Reshaping a nanobody against a peptidylprolyl isomerase

The target is a peptidylprolyl isomerase, or possibly one domain of it, an enzyme that interconverts the cis and trans forms of peptide bonds preceding proline. Its binding site is a largely aromatic pocket bordered by loops, and the binder is a nanobody of 117 residues.

Target sequence: MSLQIEVTQKGNGDREAKAGDNVSVHYRGALASNGEKFDASHDRSKPLAFKLGAGQAIQGWDQGISGMVVGEKRKLTIPPSLGYGNQKVGPIPAGSILGTNQTVIPV

Starting nanobody: QVQLVESGGGLVQAGGSLRLSCAASGIDLLNFIMAWYRQDPGKQRALVARIDRFEKTDYDDSVKGRFTISRDNAKNTVHLQMNSLKPEDTAVYYCNALRIFLRVDYWGQGTQVTVSS

Backbone model:
């Protein structure tokens, strides 16, 4: 199973996020199997920042956030191989398919 | 700068207890999955106990019923209460903090626990 990418809202502006960029995202993460939320940036009152394409985030994010413009929303369905594999991570069971919704905001 | 500093290790006789502490600076522990790992010489670090932001815990089978992980968000600390210690619990213990979706986690420098028979 490969990464599934669905653009759910068109972004504004011309510049696409690319490898090497510092990006900030608002996001919601849930288990694909039952829709149960396990994390959201709004619960933390701030976006999550990282360097895209540098392995700082899970592979599904490095691949699925590449090419986003500011204001664009994407839903990603992330297979375990691009997420946490067979490793249990907090509320995320081993072998989980992750559902994430995120938008890129200006840095 | 993010720092995790462990304390509370030492030498203890079998059957005794120790309380390990992990104090964090530069991060708010509430936002992280916290864990204790152990490392034996020549081996990879192994999970001992884990606690998430909702205080849900997970333990290695060998320590269930003897060790308790807890967090104190007001003091930005995580603890491992180690009871009924056995010689096989001897190891270096490391505090770990992981943010979901990031693969870069933070580690302390470790604290030695030595349990004599």
């Amino acid at each position: 199973m490969s990464l599934q990418i669905e653009v759910t809202q068109k972004g504004n502006g011309d510049r696409e996020a690319k490898a090497g960029d510092n990006v900030s995202v608002h996001y919601r993460g849930a288990l694909a199997s039952n829709g149960e939320k396990f994390d959201a940036s709004h619960d933390r009152s701030k976006p999550l920042a990282f360097k895209l394409g540098a392995g700082q985030a899970i592979q599904g994010w490095d691949q699925g956030i590449s090419g986003m413009v500011v204001g664009e929303k994407r839903k990603l369905t992330i297979p375990p191989s691009l997420g946490y594999g067979n490793q249990k991570v907090g509320p995320i069971p081993a072998g989980s398919i992750l559902g994430t919704n995120q938008t890129v905001i200006p840095v | 700068q993010v720092q995790l500093v462990e304390s509370g290790g030492g030498l203890v006789q079998a059957g005794g207890s120790l309380r390990l502490s992990c104090a964090a600076s530069g991060i708010d522990l509430l936002n992280f999955i916290m864990a204790w790992y152990r490392q034996d010489p020549g081996k990879q670090r192994a999970l001992v106990a884990r606690i998430d932001r909702f205080e849900k815990t997970d333990y290695d089978d060998s320590v269930k019923g003897r060790f308790t992980i807890s967090r104190d968000n007001a003091k930005n600390t995580v603890h491992l209460q180690m009871n009924s210690l056995k010689p096989e619990d001897t190891a270096v213990y490391y505090c770990n903090a992981l943010r979901i979706f990031l693969r870069v986690d933070y580690w302390g420098q470790g604290t030695q626990v030595t349990v004599s028979s």

Numbering runs sequentially along each chain and follows no antibody scheme. The target's pocket includes Tyr27, Phe38, Ile58, Trp61, Tyr84 and Thr100. Around it lie Leu48 and Phe50, the stretch from Glu36 to His42, and the loops containing Gln56 and Pro91. The nanobody's CDR3 enters the pocket, while CDR1 and CDR2 meet the rim.

All structures and outcomes here are computational predictions, presumably reasonable but not measured. Each round alters the template, meaning the best design so far, and is judged against it. Changes are always made in the binder, and the residues they contact belong to the target.

Round 1 makes the change Phe32His in CDR1, where the phenylalanine has no steady target contact. According to the model, this probably leaves recognition intact. Histidine finds no partner either, which likely explains the indifference, and the template stays.

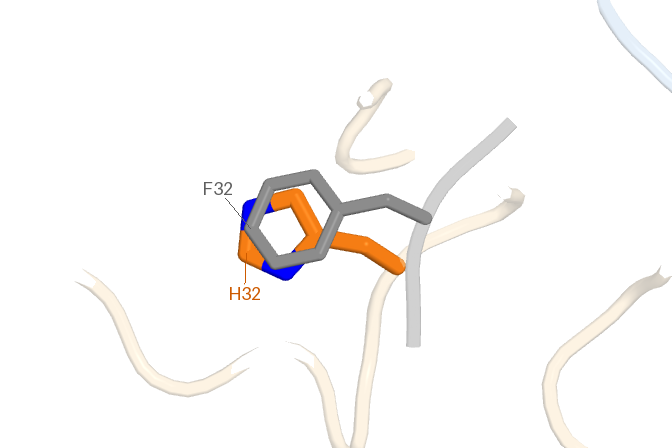
Phe32His, with no target residue near enough to draw; close-ups show old side chains in gray, new ones in orange and target residues in blue. Each close-up shows one of several predicted models, with close polar atoms joined by dashes; only those that persist from model to model count as bonds in the text.

Round 2 combines Asp58Glu in CDR2 with Ile100Tyr and Phe101Met in CDR3. Asp58 forms a salt bridge with the target's Lys88, Ile100 rests on Phe38 and Pro91, and Phe101 fills the pocket, its backbone hydrogen-bonded to Ile58 and Tyr84. In summary, the predicted effect is neutral. Glutamate keeps the bridge, tyrosine reaches additional rim residues, and methionine keeps most pocket contacts. Gains and losses may cancel, and none of the changes is kept.

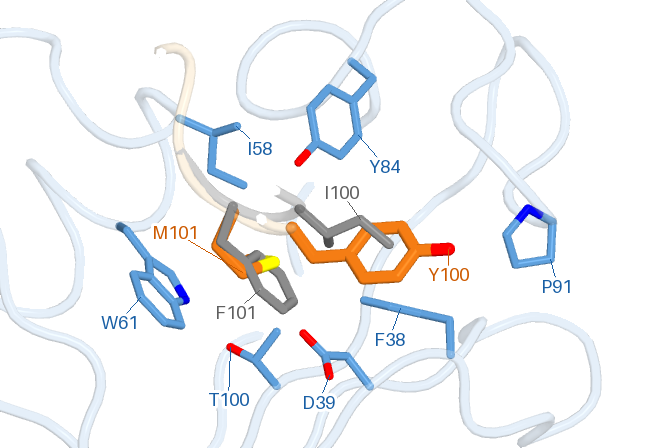
Phe101Met and Ile100Tyr beside the target's Phe38, Trp61, Tyr84 and Pro91.

Round 3 introduces Ile100Leu and Phe101Leu, replacing the same residues against Phe38 and inside the pocket. With these changes, the binder is expected to bind better. Leu100 adds contacts with Tyr84 and Ile92, while Leu101 gives up Gly29 but keeps the rest of the pocket and the backbone bonds. Elsewhere, the binder's Lys56 pairs with Glu36, and its Arg53 and Arg99 no longer crowd the like-charged Arg44. The loop may sit more comfortably, though neither leucine can be credited alone. This becomes the template.

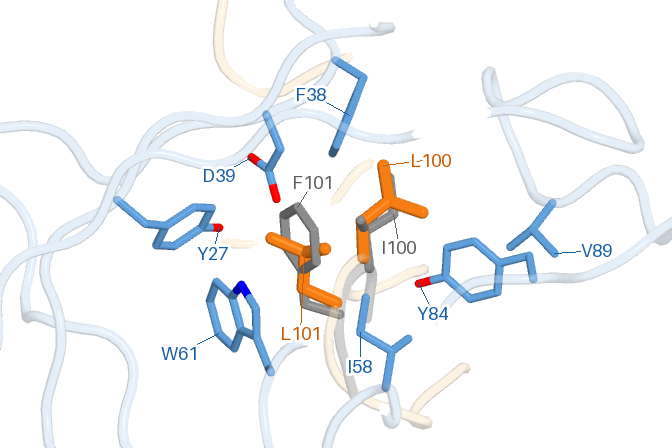
Phe101Leu and Ile100Leu among the target's Tyr27, Phe38, Trp61 and Tyr84.

Round 4 brings together Arg50Glu, Leu98Trp and Leu100Val. The binder's Arg50, in CDR2, lies against Gly90 and Pro91 near Lys88; its Leu98 touches Val89, and its Leu100 sits between Phe38 and Pro91. In a word, the prediction is worse, and by far. The model cannot place the binder reliably, so there are no new contacts to read. Altering charge and size all along the Pro91 loop may be too disruptive.

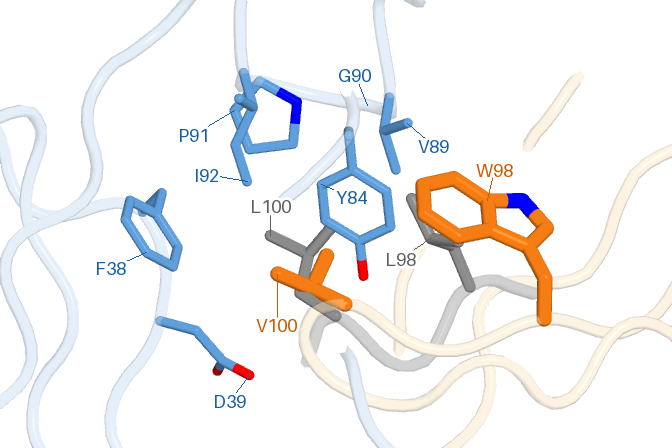
Leu100Val and Leu98Trp near the target's Phe38, Val89 and Pro91.

Round 5 tests Leu101Glu, at the residue enclosed by the target's Tyr27, Phe38, Ile58 and Trp61. Predicted affinity falls far below that of the template. Again no trustworthy complex emerges, probably because a carboxylate must shed its water to enter a hydrophobic pocket with no compensating charge.

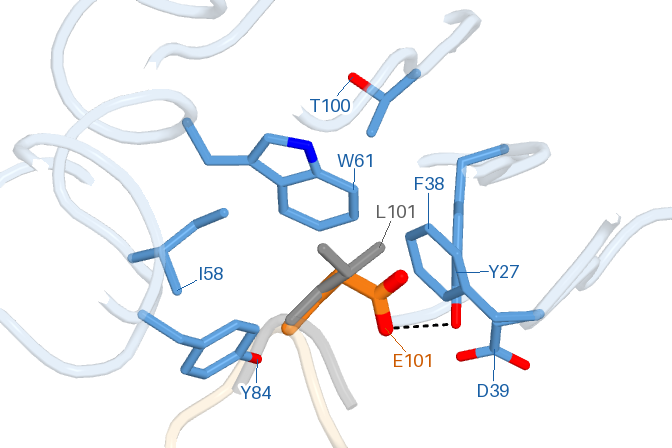
Leu101Glu amid the target's Tyr27, Phe38, Ile58 and Trp61.

Round 6 makes Arg99Lys, where the arginine only leans on the target's Leu48. The model suggests that this enhances recognition. Lysine retains that contact and adds a hydrogen bond to Tyr27 and a salt bridge with Asp39. Its compact amino group apparently fits where the broad guanidinium does not, and the change is carried forward.

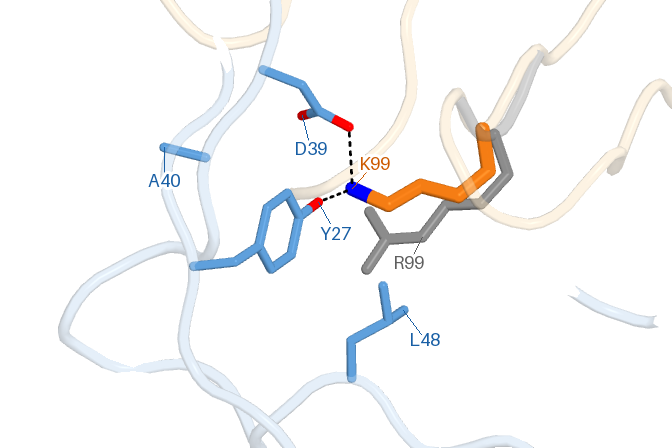
Arg99Lys with the target's Tyr27, Asp39 and Leu48.

Round 7 tries Arg53Ile in CDR2. The arginine contacts the target's Ala40 and His42 and hydrogen-bonds to the Ala40 backbone. The computed verdict is an improvement. Isoleucine settles on Asp39 and Ala40, and the binder's neighbouring Phe54 gains contact with Phe38. A compact, branched side chain seems to let CDR2 lie more snugly, so Ile53 joins the template.

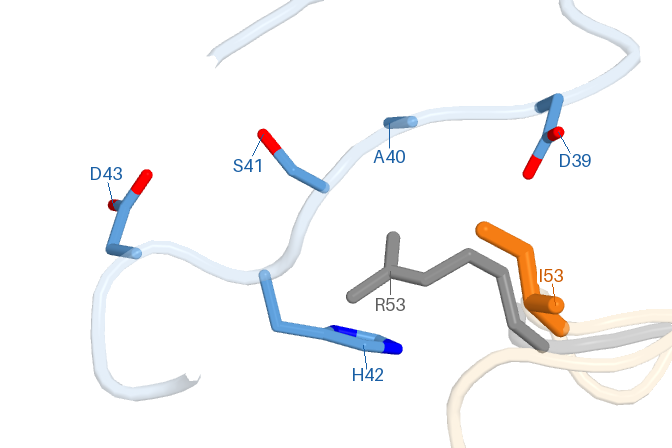
Arg53Ile against the target's Asp39, Ala40 and His42.

Round 8 introduces Leu98His, where the binder's leucine touches the target's Val89. If this change is made, binding is predicted to be much weaker. Histidine holds no steady contact, and the binder's Leu100 leaves Tyr84 while gaining a backbone hydrogen bond to Asp39. These modest shifts hardly explain so large a loss; perhaps a polar ring unsettles the base of CDR3.

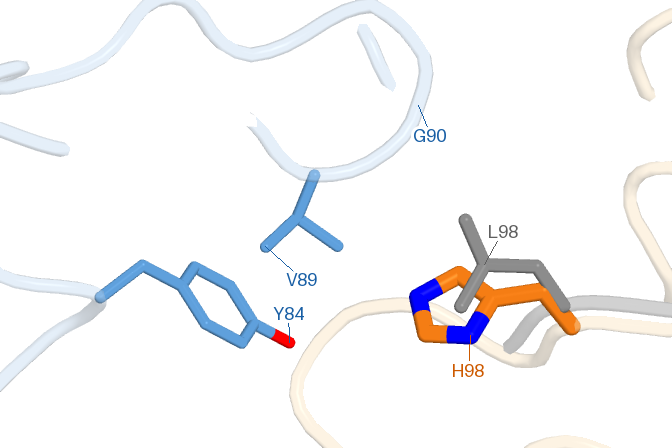
Leu98His near the target's Tyr84, Val89 and Gly90.

Round 9 combines Leu30Phe in CDR1 with Lys99Tyr and Leu101Met. Leu30 touches the target's His42, Lys99 bonds to Tyr27 and Asp39, and Leu101 occupies the pocket. Put briefly, the modelled result is far worse. Phe30 moves to Arg44, Tyr99 forfeits the lysine's polar bonds, and Met101 loses Phe38, Thr100 and the bond to Tyr84. Since methionine appeared without net harm in round 2, the lost salt bridge is a plausible, though unisolated, cause.

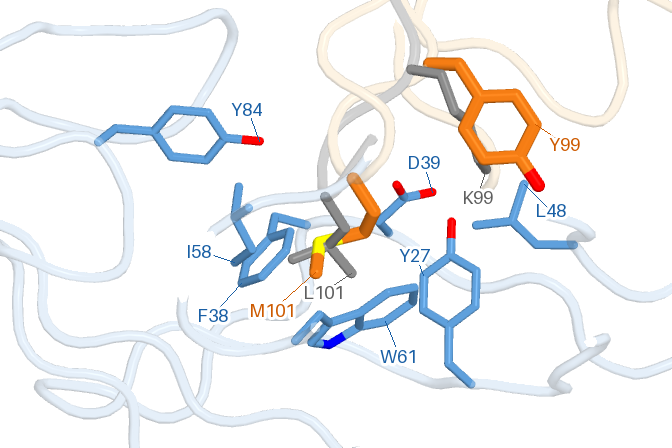
Leu101Met and Lys99Tyr with the target's Tyr27, Asp39, Leu48 and Trp61.

Round 10 pairs Leu100Ile with Leu102Phe. Leu100 contacts the target's Phe38, Tyr84, Pro91 and Ile92, and Leu102 covers Leu48, Phe50 and Ala57. Expected affinity stands well below the template's. Ile100 loses Tyr84 and Pro91, whereas Phe102 adds Gln56 and a backbone bond to Tyr84. Branching nearer the backbone at 100 and a rigid ring at 102 may together shift the loop unfavourably.

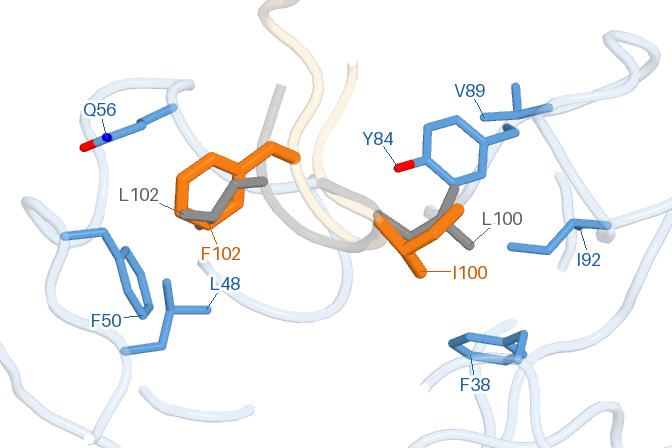
Leu102Phe and Leu100Ile near the target's Phe38, Leu48, Phe50 and Ile92.

Round 11 makes Arg50Lys, where arginine lies on the target's Gly90 and Pro91, close to Lys88. By the model's account, this severely impairs recognition. Lysine makes no steady contact, the binder's Leu98 slips off Val89, and its Leu100 moves from Tyr84 to Asp39. Because the charge is unchanged, what matters is probably arginine's reach and flat end, which can rest against the loop.

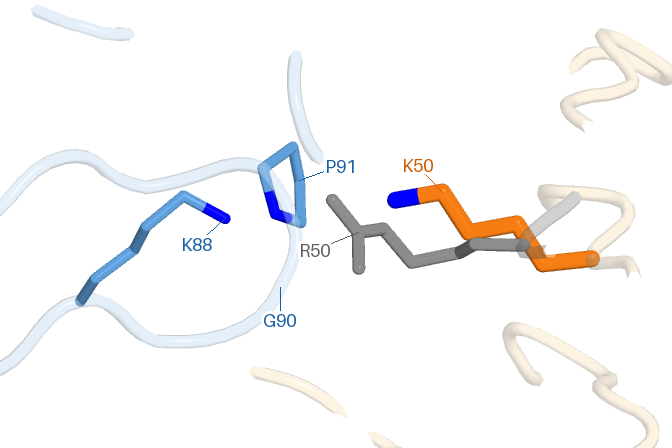
Arg50Lys beside the target's Lys88, Gly90 and Pro91.

Round 12 combines Phe54Gly with Leu102Phe. Phe54 spans the target's Lys37 to Ala40, and Leu102 sits on the Leu48 and Phe50 patch. The predicted outcome is a setback. Phe102 behaves as before, but glycine contacts nothing, and other rim contacts with His42, Gly90 and Pro91 lapse. Removing the ring plausibly loosens the rim, although Phe102 may share the blame.

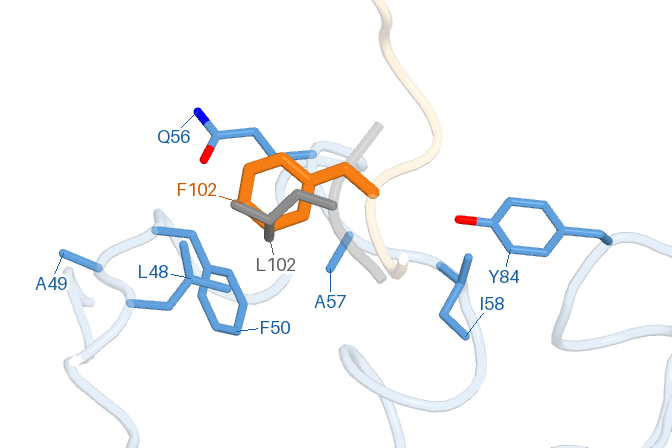
Leu102Phe with the target's Leu48, Phe50, Gln56 and Ala57.

Round 13 introduces Ile33Leu in CDR1, together with Leu102Met and Arg103Asn. Ile33 touches the target's Pro91, Leu102 covers its hydrophobic patch, and Arg103 bonds to the backbone of Gln56 and Ala57. With these changes, the binder should bind better in the model. Leu33 keeps Pro91, Met102 extends to Gln56, and Asn103 retains the Gln56 bond while exchanging Ala57 for Gly55. The binder's Leu100 trades Tyr84 for Asp39, and its Leu98 eases off Val89. Flexible methionine and short, polar asparagine may follow this edge more closely. Their separate effects are unknown, and all three changes are kept.

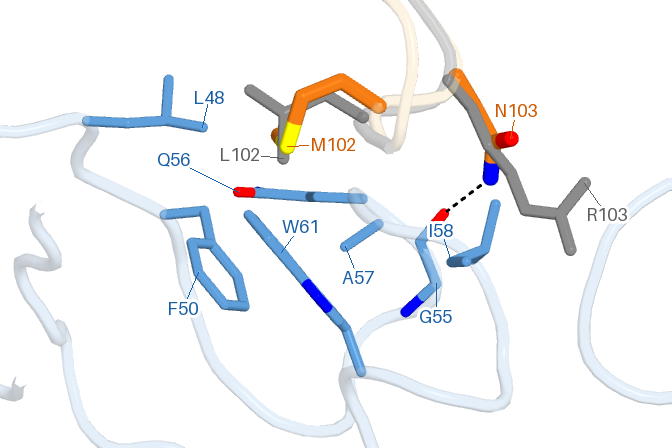
Leu102Met and Arg103Asn along the target's Phe50, Gly55, Gln56 and Ala57.

Round 14 makes Lys56Gln, Leu98Arg and Leu100Glu. The binder's Lys56 pairs with Glu36, its Leu98 only grazes Val89 and Gly90, and its Leu100 lies against Phe38, Asp39, Pro91 and Ile92. The short verdict from the model is much worse. No dependable binding arrangement is found. The changes remove a salt bridge partner and put charges beside nonpolar surfaces, with glutamate also near the target's Asp39; any of these could contribute.

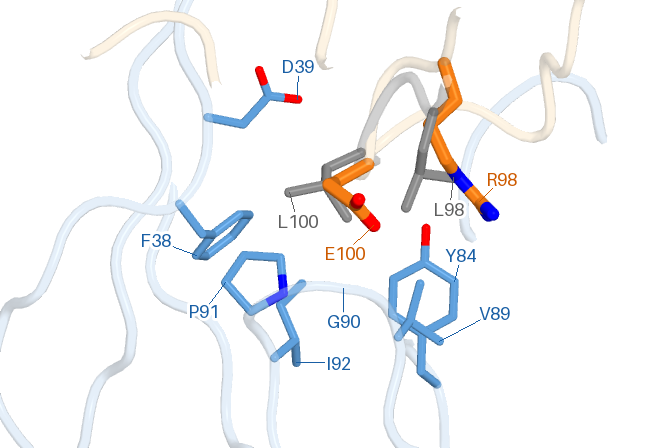
Leu100Glu and Leu98Arg near the target's Phe38, Asp39, Val89 and Pro91.

Round 15 tests Leu33Tyr, where leucine rests on the target's Pro91. Computed affinity drops below that of the template. Tyrosine keeps Pro91 and both touches and hydrogen-bonds to Phe38, but the binder's Arg50 loses Pro91 and its Leu30 loses a backbone bond to His42. The larger ring seems to gain contacts at its neighbours' expense.

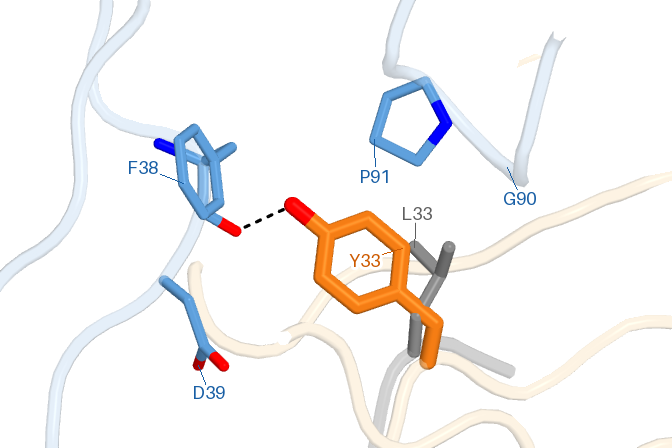
Leu33Tyr between the target's Phe38 and Pro91.

Round 16 combines Leu30Phe, Ile53Leu and Leu101Phe. Leu30 holds the target's His42, Ile53 covers Asp39, Ala40 and His42, and Leu101 fills the pocket. The model indicates that recognition is probably greatly impaired. Phe30 loses contact, Leu53 keeps only Ala40, and the binder's Phe54 lets go of Lys37 through Asp39. Phe101 reaches the target's Gly29 and Leu98 but stops packing against Phe38 and Ile58. The starting design accommodated Phe101, so the weakened rim may matter more.

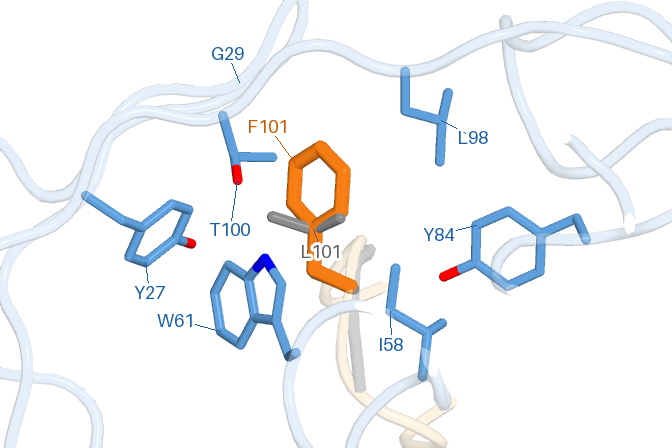
Leu101Phe among the target's Tyr27, Gly29, Trp61 and Leu98.

Round 17 makes Lys56Tyr, at the CDR2 lysine paired with the target's Glu36. In sum, the prediction is a setback. Tyrosine finds no steady partner, so the lost charge pair is the likely cause.

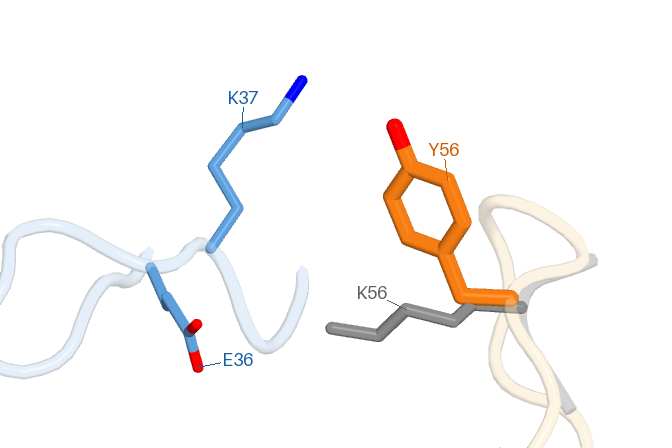
Lys56Tyr near the target's Glu36 and Lys37.

Round 18 introduces Leu30Ile, Arg50Ile and Leu101Ile, at the residues on the target's His42, on Gly90 and Pro91, and in the pocket, respectively. If these changes are made, the binder is expected to bind worse. Ile30 preserves its contacts, Ile50 only brushes Gly90, and Ile101 loses the target's Thr100 while adding a backbone bond to Asp39. Losing arginine's packing is a plausible cause, consistent with round 11.

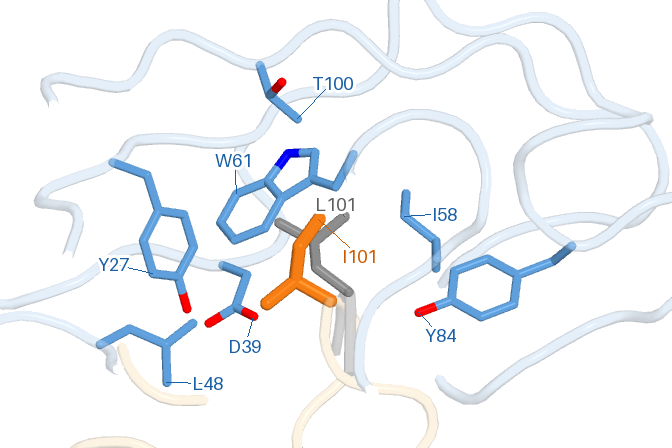
Leu101Ile with the target's Tyr27, Asp39, Trp61 and Thr100.

Round 19 tries Ile53Tyr, where isoleucine covers the target's Asp39, Ala40 and His42. One word sums up the prediction: worse. Tyrosine retains only Asp39, the binder's Leu30 leaves His42, and its Lys99 comes near the like-charged Arg44. The ring is probably too bulky for this part of the rim.

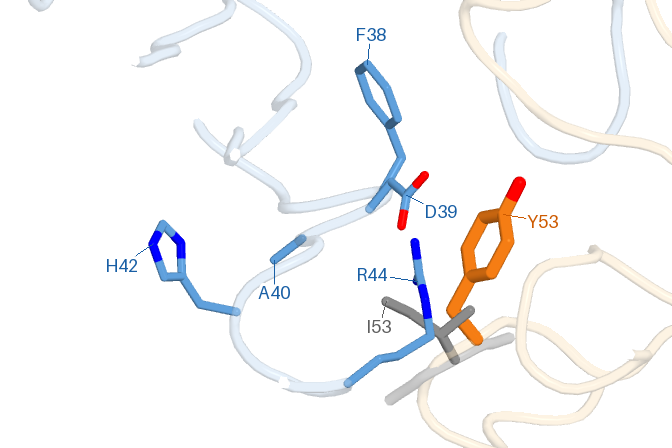
Ile53Tyr beside the target's Asp39, Ala40, His42 and Arg44.

The best design overall is the template from round 13, carrying Ile33Leu, Arg53Ile, Arg99Lys, Ile100Leu, Phe101Leu, Leu102Met and Arg103Asn. It is predicted to bind far better than the starting nanobody, with a confidently modelled interface.

Final nanobody: QVQLVESGGGLVQAGGSLRLSCAASGIDLLNFLMAWYRQDPGKQRALVARIDIFEKTDYDDSVKGRFTISRDNAKNTVHLQMNSLKPEDTAVYYCNALKLLMNVDYWGQGTQVTVSS

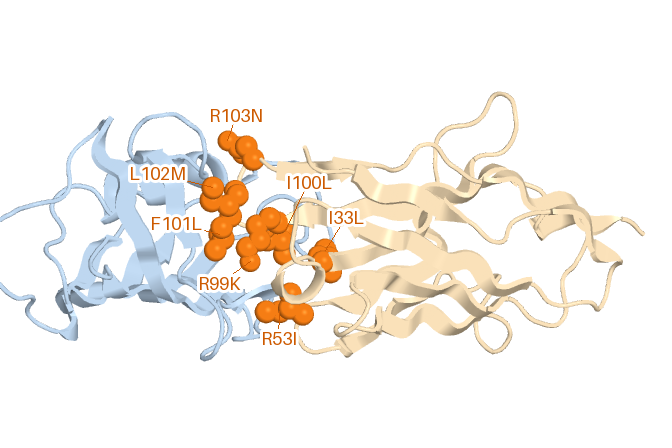
The final complex, with the target in pale blue, the binder in pale orange and side chains that differ from the start as orange spheres.

For this target, the predictions favour a CDR3 that places a hydrophobic side chain, best seen as Leu101, in the aromatic pocket, with backbone bonds to the target's Ile58 and Tyr84. Beside it they favour Lys99 reaching the target's Tyr27 and Asp39, and Leu100 between Phe38 and Pro91. Met102 on the hydrophobic patch and Asn103 along the Gly55 loop are supported only as part of a group. On the rim, the binder fares best with Arg50 against the Pro91 loop, compact Ile53 and aromatic Phe54 along the stretch around Asp39, and Lys56 opposite Glu36, while keeping leucine at 30, 33 and 98.

The predictions argue against a carboxylate in the pocket, histidine at binder position 98, bulky rings at 33 or 53, and removing the lysine salt bridges. Nor do they treat similar residues as interchangeable: lysine is preferred to arginine at 99, and arginine to lysine at 50.